The target is a peptidoglycan-binding protein from an unclassified Streptomyces, or possibly one domain of it. The binder is an antibody Fv.

Target sequence: MLSVGSRGPDVVDLQQRLQGIGLYTGAADGYFDVSLQTALRRYQTARNIPQEDGAYGPLTRVVLTAETG

Starting Fv: VH: QVQLVESGGGVVQPGRSLRLSCAASGFTLSKYAMHWVRQAPGKGLEWVAVIYSGIDVKYYTDSVKGRFTISRDNSKNTLYLQMNTLRAEDTAVYYCARRMKRKGRLYSHAMDVWGKGTTVTVSS VL: DIQMTQSPSSLSASVGDRVTITCRASQSVFKLLNWYQQKPGKAPKLLIYAASSLQSGVPSRFSGSGSGTDFTLTISSLQPEDFATYYCQQEFYYPLTFGGGTKVEIK

Here is the predicted structure of the unmutated complex.
């Protein structure tokens, strides 16, 4: 599970997927900051995933990966 | 040629069931998210349901939840809409539609291929 | 649910006219807005995706713009074959929702 403060290539992948759907406008720099969390929360609201609010867990990963494959 | 062909529409009484089929040709249906969209006579378009590719994730519009089930049979390259407990307000042309694939770095969920539609009439 | 309000609901224009159709979302849908054309008795056809991207095979006289809540479809020089109803559609929030449509009639 990724959250604010997480770093690395999995964060880059998340950033690129949210950039591709137009929710994230920051750099895909591998740092999970508040702007990425905001974009992720908007996605989760749109997909009815309240369990992972602002964190990138298995439910969000499954749906986002299916949409951005 | 990429094509979608719906079938299974008809005239039925309220409370009855119908199963719509959407046969895909020219592409592998299981690799795409697939939608049902309907249009009541003289009215606009209404999104009904989606089934995602590769996973068992489905979304429905509120008016059909608990009554309609979207599904697919990958061996037949066919999408289904099971419609139970039909109501007069379900009367419409039903289209199946394919979600487009990624274009470069841009992900769009637009519906790029549509069937010709099948008509469901629910009347007493 | 996201309400999509299209205006006008109908219009008449001459061949060669510039036609503008607007679409407003009840809350931000970012750039996740599509435009479809539907001719009488036919299935919808995708014109514009992601607010401003032109679908393959669609004439360049069609263009889209906007983000957030306000979006525009423009036909730069109306042709006889553009007689149709046009729908915007937001693809971000479920349920996905369409605008009410804009019927374009050619004088």
């Amino acid at each position: 599970m990724l959250s604010v403060g997480s770093r690395g290539p999995d964060v880059v992948d998340l950033q690129q997927r949210l950039q591709g759907i137009g929710l994230y406008t920051g750099a895909a720099d591998g740092y999970f900051d508040v702007s990425l969390q905001t974009a992720l929360r908007r996605y989760q609201t749109a997909r009815n995933i309240p369990q992972e609010d602002g964190a990138y867990g298995p439910l969000t990963r499954v749906v986002l990966t299916a949409e951005t494959g | 040629q990429v094509q979608l062909v719906e079938s299974g529409g008809g005239v039925v009484q309220p409370g009855r069931s119908l199963r719509l089929s959407c046969a895909a040709s020219g592409f592998t249906l299981s690799k795409y998210a697939m939608h049902w969209v309907r249009q009541a006579p003289g009215k606009g378009l209404e999104w009904v349901a989606v089934i995602y590719s590769g996973i068992d994730v489905k979304y429905y519009t509120d008016s059909v939840k608990g009554r309609f089930t979207i599904s697919r049979d990958n061996s037949k390259n066919t999408l289904y809409l099971q419609m139970n407990t039909l109501r007069a307000e379900d009367t419409a042309v039903y289209y199946c539609a394919r979600r487009m694939k990624r274009k470069g770095r841009l992900y769009s969920h637009a519906m790029d291929v549509w069937g010709k539609g099948t008509t469901v009439t629910v009347s007493s | 649910d996201i309400q999509m309000t299209q205006s006008p609901s109908s219009l008449s224009a001459s061949v060669g006219d510039r036609v503008t159709i607007t679409c407003r979302a009840s809350q931000s849908v970012f750039k996740l807005l599509n435009w479809y054309q539907q001719k009488p008795g036919k299935a919808p056809k995708l014109l514009i995706y992601a607010a401003s991207s032109l679908q393959s095979g669609v004439p360049s006289r069609f263009s889209g713009s906007g983000s957030g809540t306000d979006f525009t479809l423009t036909i730069s020089s109306l042709q006889p074959e553009d007689f149709a109803t046009y729908y915007c559609q937001q693809e971000f929030y479920y349920p996905l929702t369409f605008g009410g449509g804009t019927k374009v009639e050619i004088k």

Numbering is sequential along each chain. H: and L: mark the binder's heavy and light chains, and unprefixed residues are the target's.

The site spans three stretches of helix and adjoining loop, around I21, R47 and E67. At the start, the light chain covers I21, L23 and R42 to R47, while the heavy chain lies along V62 to T68 and also reaches G20 and R47. Every structure and binding change here is a computational prediction, unconfirmed by measurement. Each round mutates the parent, the best design so far.

Round 1. Carrying L:L32D/L:E91D, the Fv is predicted to bind about as well as the parent, which stays. In CDR-L1, aspartate only grazes I21, where leucine packed, and L:D91 in CDR-L3 loses a faint contact with R47. Neither original side chain appears essential.

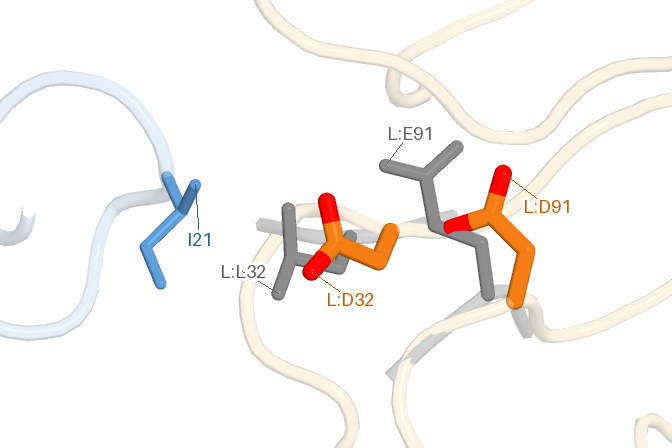
L:L32D/L:E91D near I21, with old side chains gray, new ones orange and target residues blue. Throughout, dashed lines are the polar contacts of just the one model drawn; the text goes by what most predictions agree on, which may be fewer bonds.

Round 2. The takeaway for H:L106F/L:L32H is that predicted binding improves. In CDR-H3, a leucine that brushed G20 becomes a phenylalanine resting against I21. L:H32 keeps its predecessor's packing on I21 and adds a hydrogen bond to that residue's backbone, which a leucine side chain cannot make. Either gain could be responsible, and both mutations carry forward.

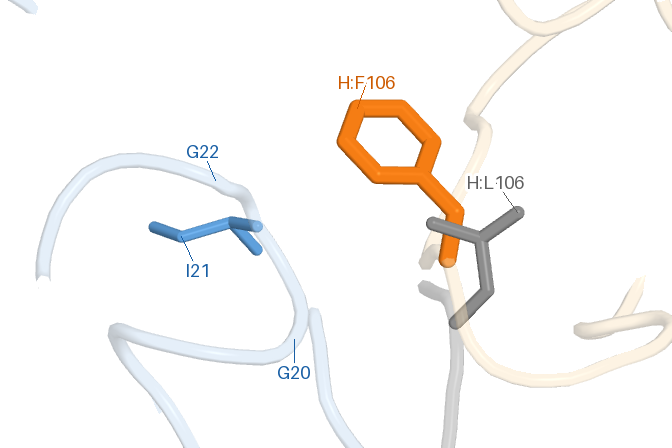
H:L106F beside G20, I21 and G22.

Round 3. If H:V57R/L:L96F were made, binding would be expected to improve, so the pair joins the parent. In CDR-H2, the longer arginine lies against V63, which valine hardly reached. L:F96, like the leucine before it, has no lasting target contact. Hydrogen bonds rearrange: H:R99 and L:Y94 gain bonds to E67, while H:Y52 lets go of E67 and H:Y59 of the R47 backbone. The benefit may be partly indirect.

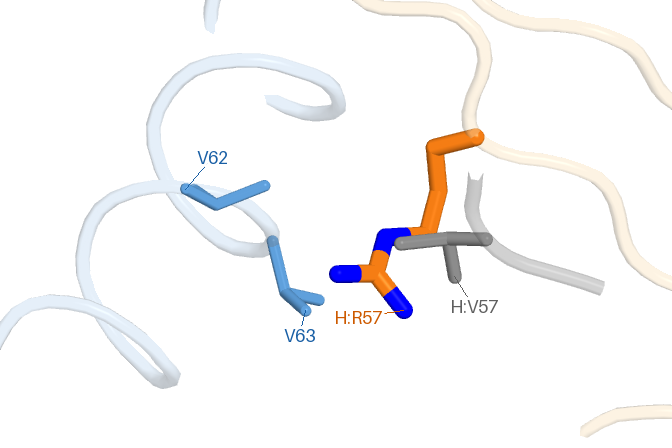
H:V57R beside V62 and V63.

Round 4. When H:R102Y/L:Y93V is introduced, the modelled complex is weaker, and the parent stays. H:Y102 gives up a marginal contact with G20, while L:V93 still sits against A46. Elsewhere, L:Y94 loses its bond to E67 and H:Y52 its packing on A66, but other hydrogen bonds form. The contacts do not clearly explain the decline.

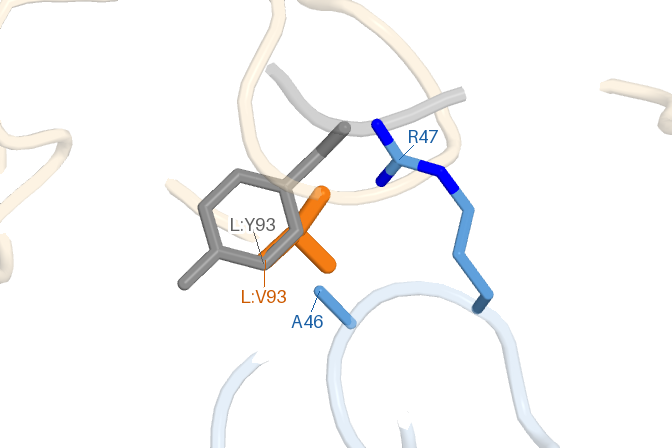
L:Y93V beside A46 and R47.

Round 5. H:F106Y/L:F92L renders the binder far less sticky in the prediction and is dropped. In the parent, H:F106 covers I21, and L:F92 covers L23 and A46. Adding a hydroxyl to one ring and removing the other ring may spoil this nonpolar packing, but the mutant cannot be placed reliably enough to tell.

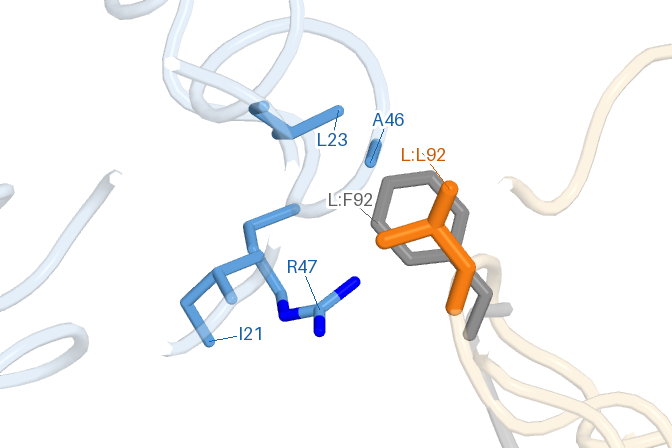
L:F92L with I21, L23, A46 and R47.

Round 6. H:Y59K/L:H32V goes down as a predicted worse binder and is not kept. Lysine loses the tyrosine's light touch on V63 and E67. Valine still meets I21 but cannot bond to its backbone. The Fv shifts: H:F106 leaves I21, H:Y107 loses its bonds to G20 and T68, and H:R57 gains a salt bridge with E67 while nearing the like-charged R47.

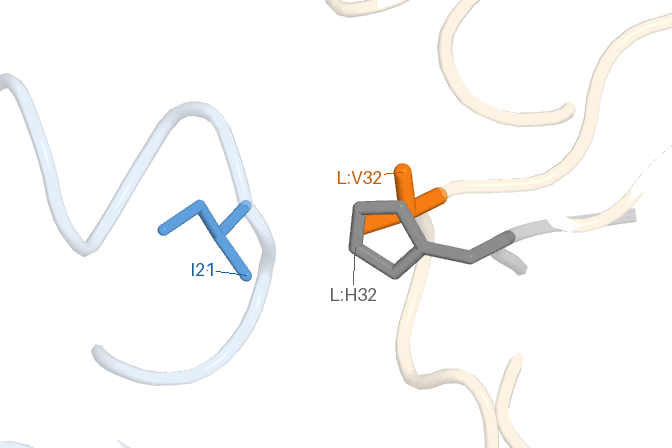
L:H32V beside I21.

Round 7. Carrying L:F30M/L:H32W, the Fv is predicted to be a far weaker binder than the parent, which stays. The pair replaces the ring lying on L23 and R42 and the histidine bonded to I21. Tryptophan may be too bulky here, though without a dependable model of the complex that remains a guess.

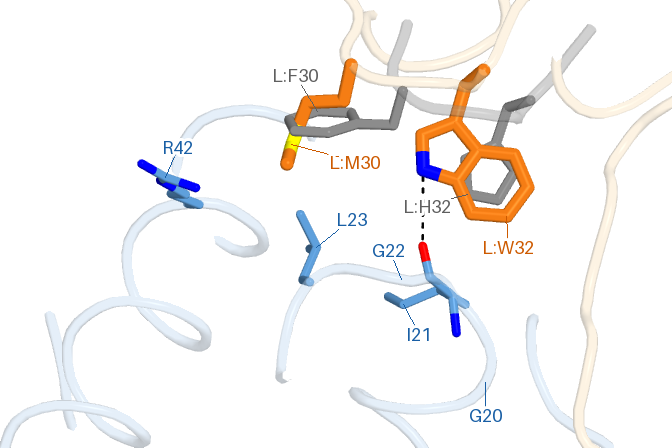
L:F30M/L:H32W with G20, I21, G22, L23 and R42.

Round 8. For H:A33F/H:Y52F, the takeaway is that computed binding improves. In CDR-H1, alanine made no steady contact, whereas phenylalanine reaches A66 and E67. H:F52 packs against the same two residues as the tyrosine did. H:H109 trades packing on E67 for a hydrogen bond, and H:Y59 regains its bond to the R47 backbone. Filling empty space plausibly helps, although neither mutation is tested alone. Both carry forward.

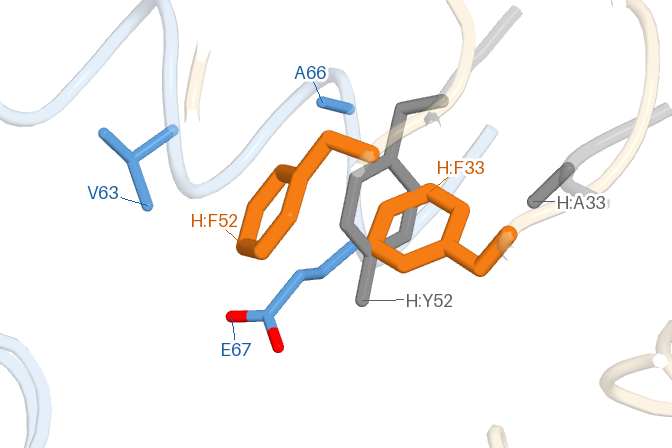
H:A33F/H:Y52F beside V63, A66 and E67.

Round 9. If H:R102K/H:S108H were made, predicted binding would be essentially untouched, so the parent stays. Lysine meets T68 and bonds to its backbone, where arginine had no stable contact. H:H108 stays off the target, as serine did. An extra hydrogen bond need not bring a net gain.

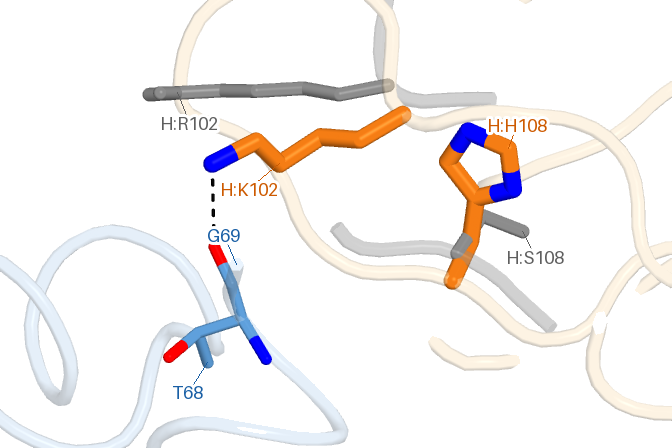
H:R102K/H:S108H near T68 and G69.

Round 10. When H:R102K/L:E91D is introduced, the modelled complex is about as tight as before, and the parent is retained. Neither position holds the target before or after. The bond from H:K102 to T68 does not recur, suggesting that it is easily lost.

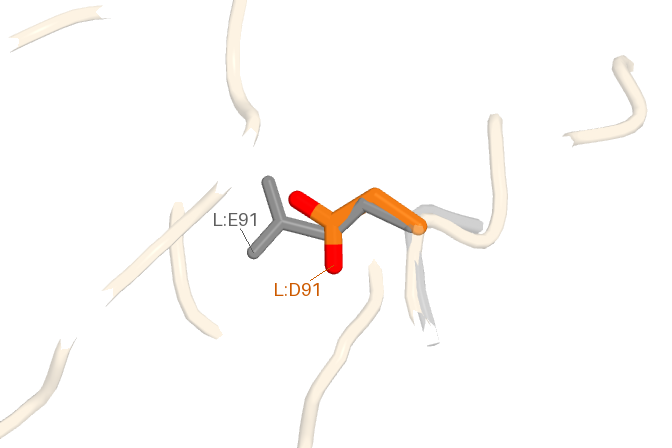
L:E91D, with no target residue close enough to draw.

Round 11. H:F33V/L:Y94P leaves the binder far less sticky in the model and is discarded. Valine falls short of A66 and E67. Proline only skims A46 and R47, where tyrosine packed against R47 and bonded to E67. H:R99 and H:H109 also lose hydrogen bonds to E67, and a new salt bridge from H:R99 to that glutamate apparently cannot compensate.

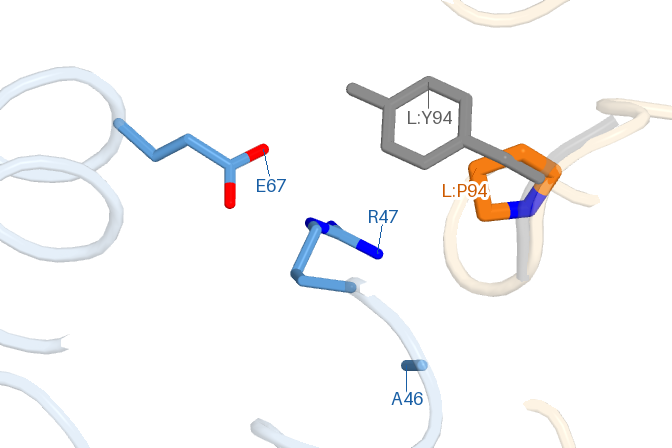
L:Y94P with A46, R47 and E67.

Round 12. The note on H:F33Q/H:Y107W reads: predicted to bind worse, parent kept. Glutamine scarcely reaches E67, giving up the ring's packing. Tryptophan preserves the backbone-to-backbone bond with G20 and extends to G69, but loses I21 and the bond to the T68 backbone. L:Y94 also releases E67. Either mutation could account for the cost.

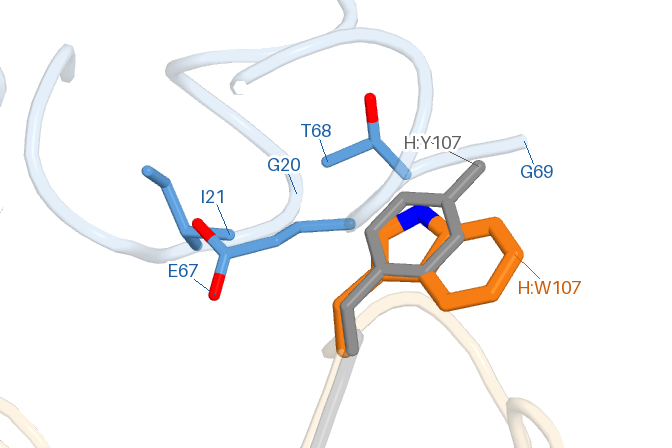
H:Y107W with G20, I21, E67, T68 and G69.

Round 13. Carrying L:H32I/L:F92I, the Fv is expected to bind more weakly than the parent, which stays. L:I32 moves onto G22 and L23, with no bond to I21, and H:F106 also comes off I21. L:I92 keeps L23 and its backbone bond to R47 but loses A46, suggesting that the smaller side chain cannot span the patch.

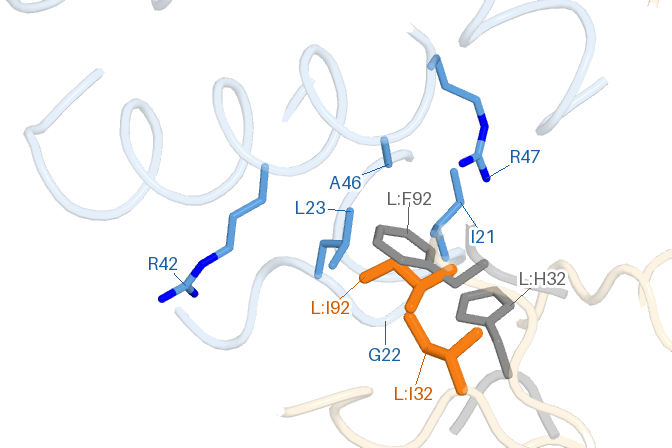
L:H32I/L:F92I with I21, G22, L23, R42, A46 and R47.

Round 14. The takeaway for L:F92Y/L:Y94F is that predicted binding deteriorates, so neither is kept. One ring gains a hydroxyl and the other loses one. L:Y92 retains A46 but leaves the nonpolar L23. L:F94 still lies against R47 but cannot hydrogen-bond to E67. Hydroxyl placement seems to matter even when the rings remain.

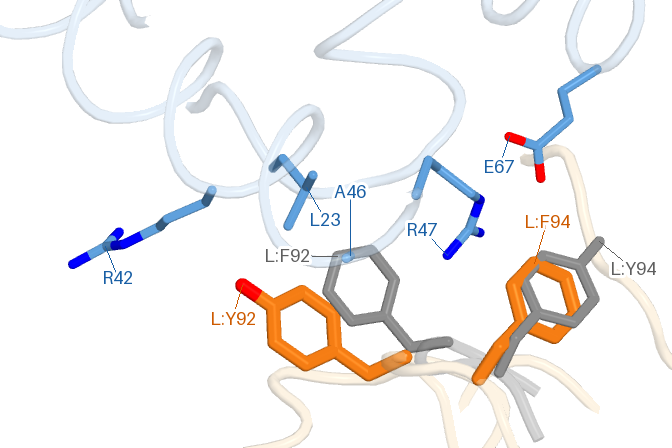
L:F92Y/L:Y94F with L23, R42, A46, R47 and E67.

Round 15. If H:F33Y/H:Y107F were made, modelled binding would be severely compromised, so the parent stands. H:Y33 keeps its packing and adds bonds to the A66 and E67 backbone. H:F107 still packs but loses the bonds to G20 and T68, and H:F106 slips off I21. The loosening of CDR-H3 may outweigh the new bonds.

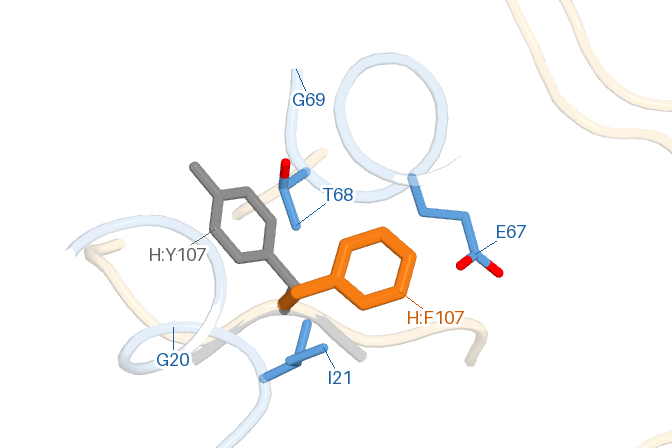
H:Y107F with G20, I21, E67, T68 and G69.

Round 16. When H:F33L/H:F106T is introduced, the computed complex is weaker, and the pair is dropped. Leucine only grazes A66, and threonine no longer reaches I21. H:Y107 again loses its bonds to G20 and T68. The smaller side chains probably leave gaps that new backbone contacts by H:R57 and H:R99 do not offset.

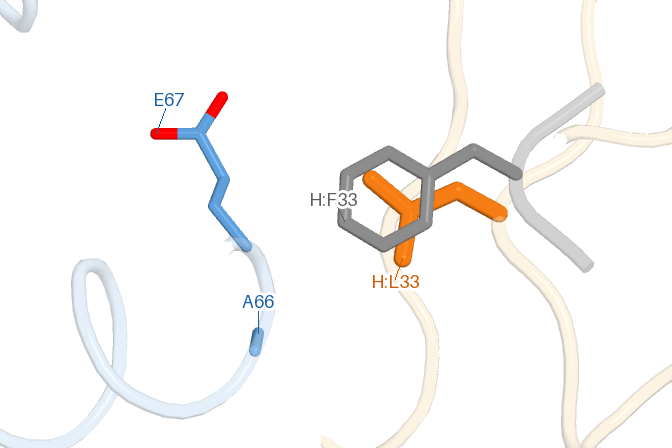
H:F33L beside A66 and E67.

The best design is the one from round 8, carrying H:A33F/H:Y52F/H:V57R/H:L106F/L:L32H/L:L96F. It is predicted to bind far better than the start, and its interface is modelled with confidence.

Final Fv: VH: QVQLVESGGGVVQPGRSLRLSCAASGFTLSKYFMHWVRQAPGKGLEWVAVIFSGIDRKYYTDSVKGRFTISRDNSKNTLYLQMNTLRAEDTAVYYCARRMKRKGRFYSHAMDVWGKGTTVTVSS VL: DIQMTQSPSSLSASVGDRVTITCRASQSVFKHLNWYQQKPGKAPKLLIYAASSLQSGVPSRFSGSGSGTDFTLTISSLQPEDFATYYCQQEFYYPFTFGGGTKVEIK

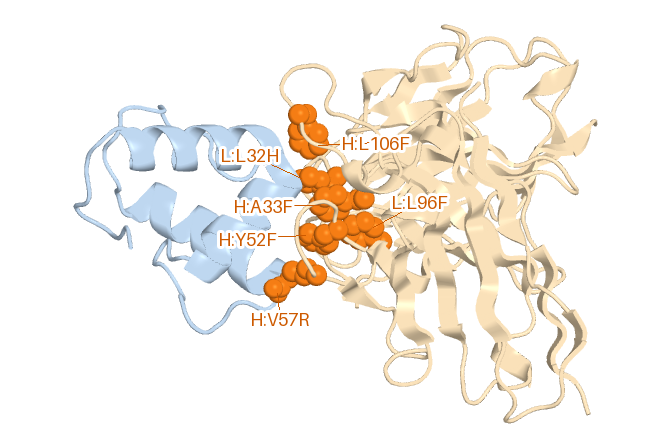
The whole final complex, with the target pale blue, the binder pale orange and side chains that differ from the start as orange spheres.

Because mutations come in pairs, preferences at single positions are inferences. The predictions favor phenylalanine over the target's small packing surfaces: H:F33 beside H:F52 on A66 and E67, H:F106 on I21, L:F92 across L23 and A46, and L:F30 on L23 and R42. They also favor the long reach of H:R57 to V63 and the R47 backbone.

Among these contacts, the predictions favor well-placed hydrogen bonds, many to the target's backbone. L:H32 bonds to I21, H:Y107 to G20 and T68, and H:Y59 to R47, while L:Y94, H:R99 and H:H109 converge on E67.

Conservative changes at H:R102 and L:E91 appear to matter little. The predictions argue against shrinking the contacting rings, replacing L:H32 with an aliphatic or much bulkier side chain, adding hydroxyls to H:F33, H:F106 or L:F92, and removing them from H:Y107 or L:Y94.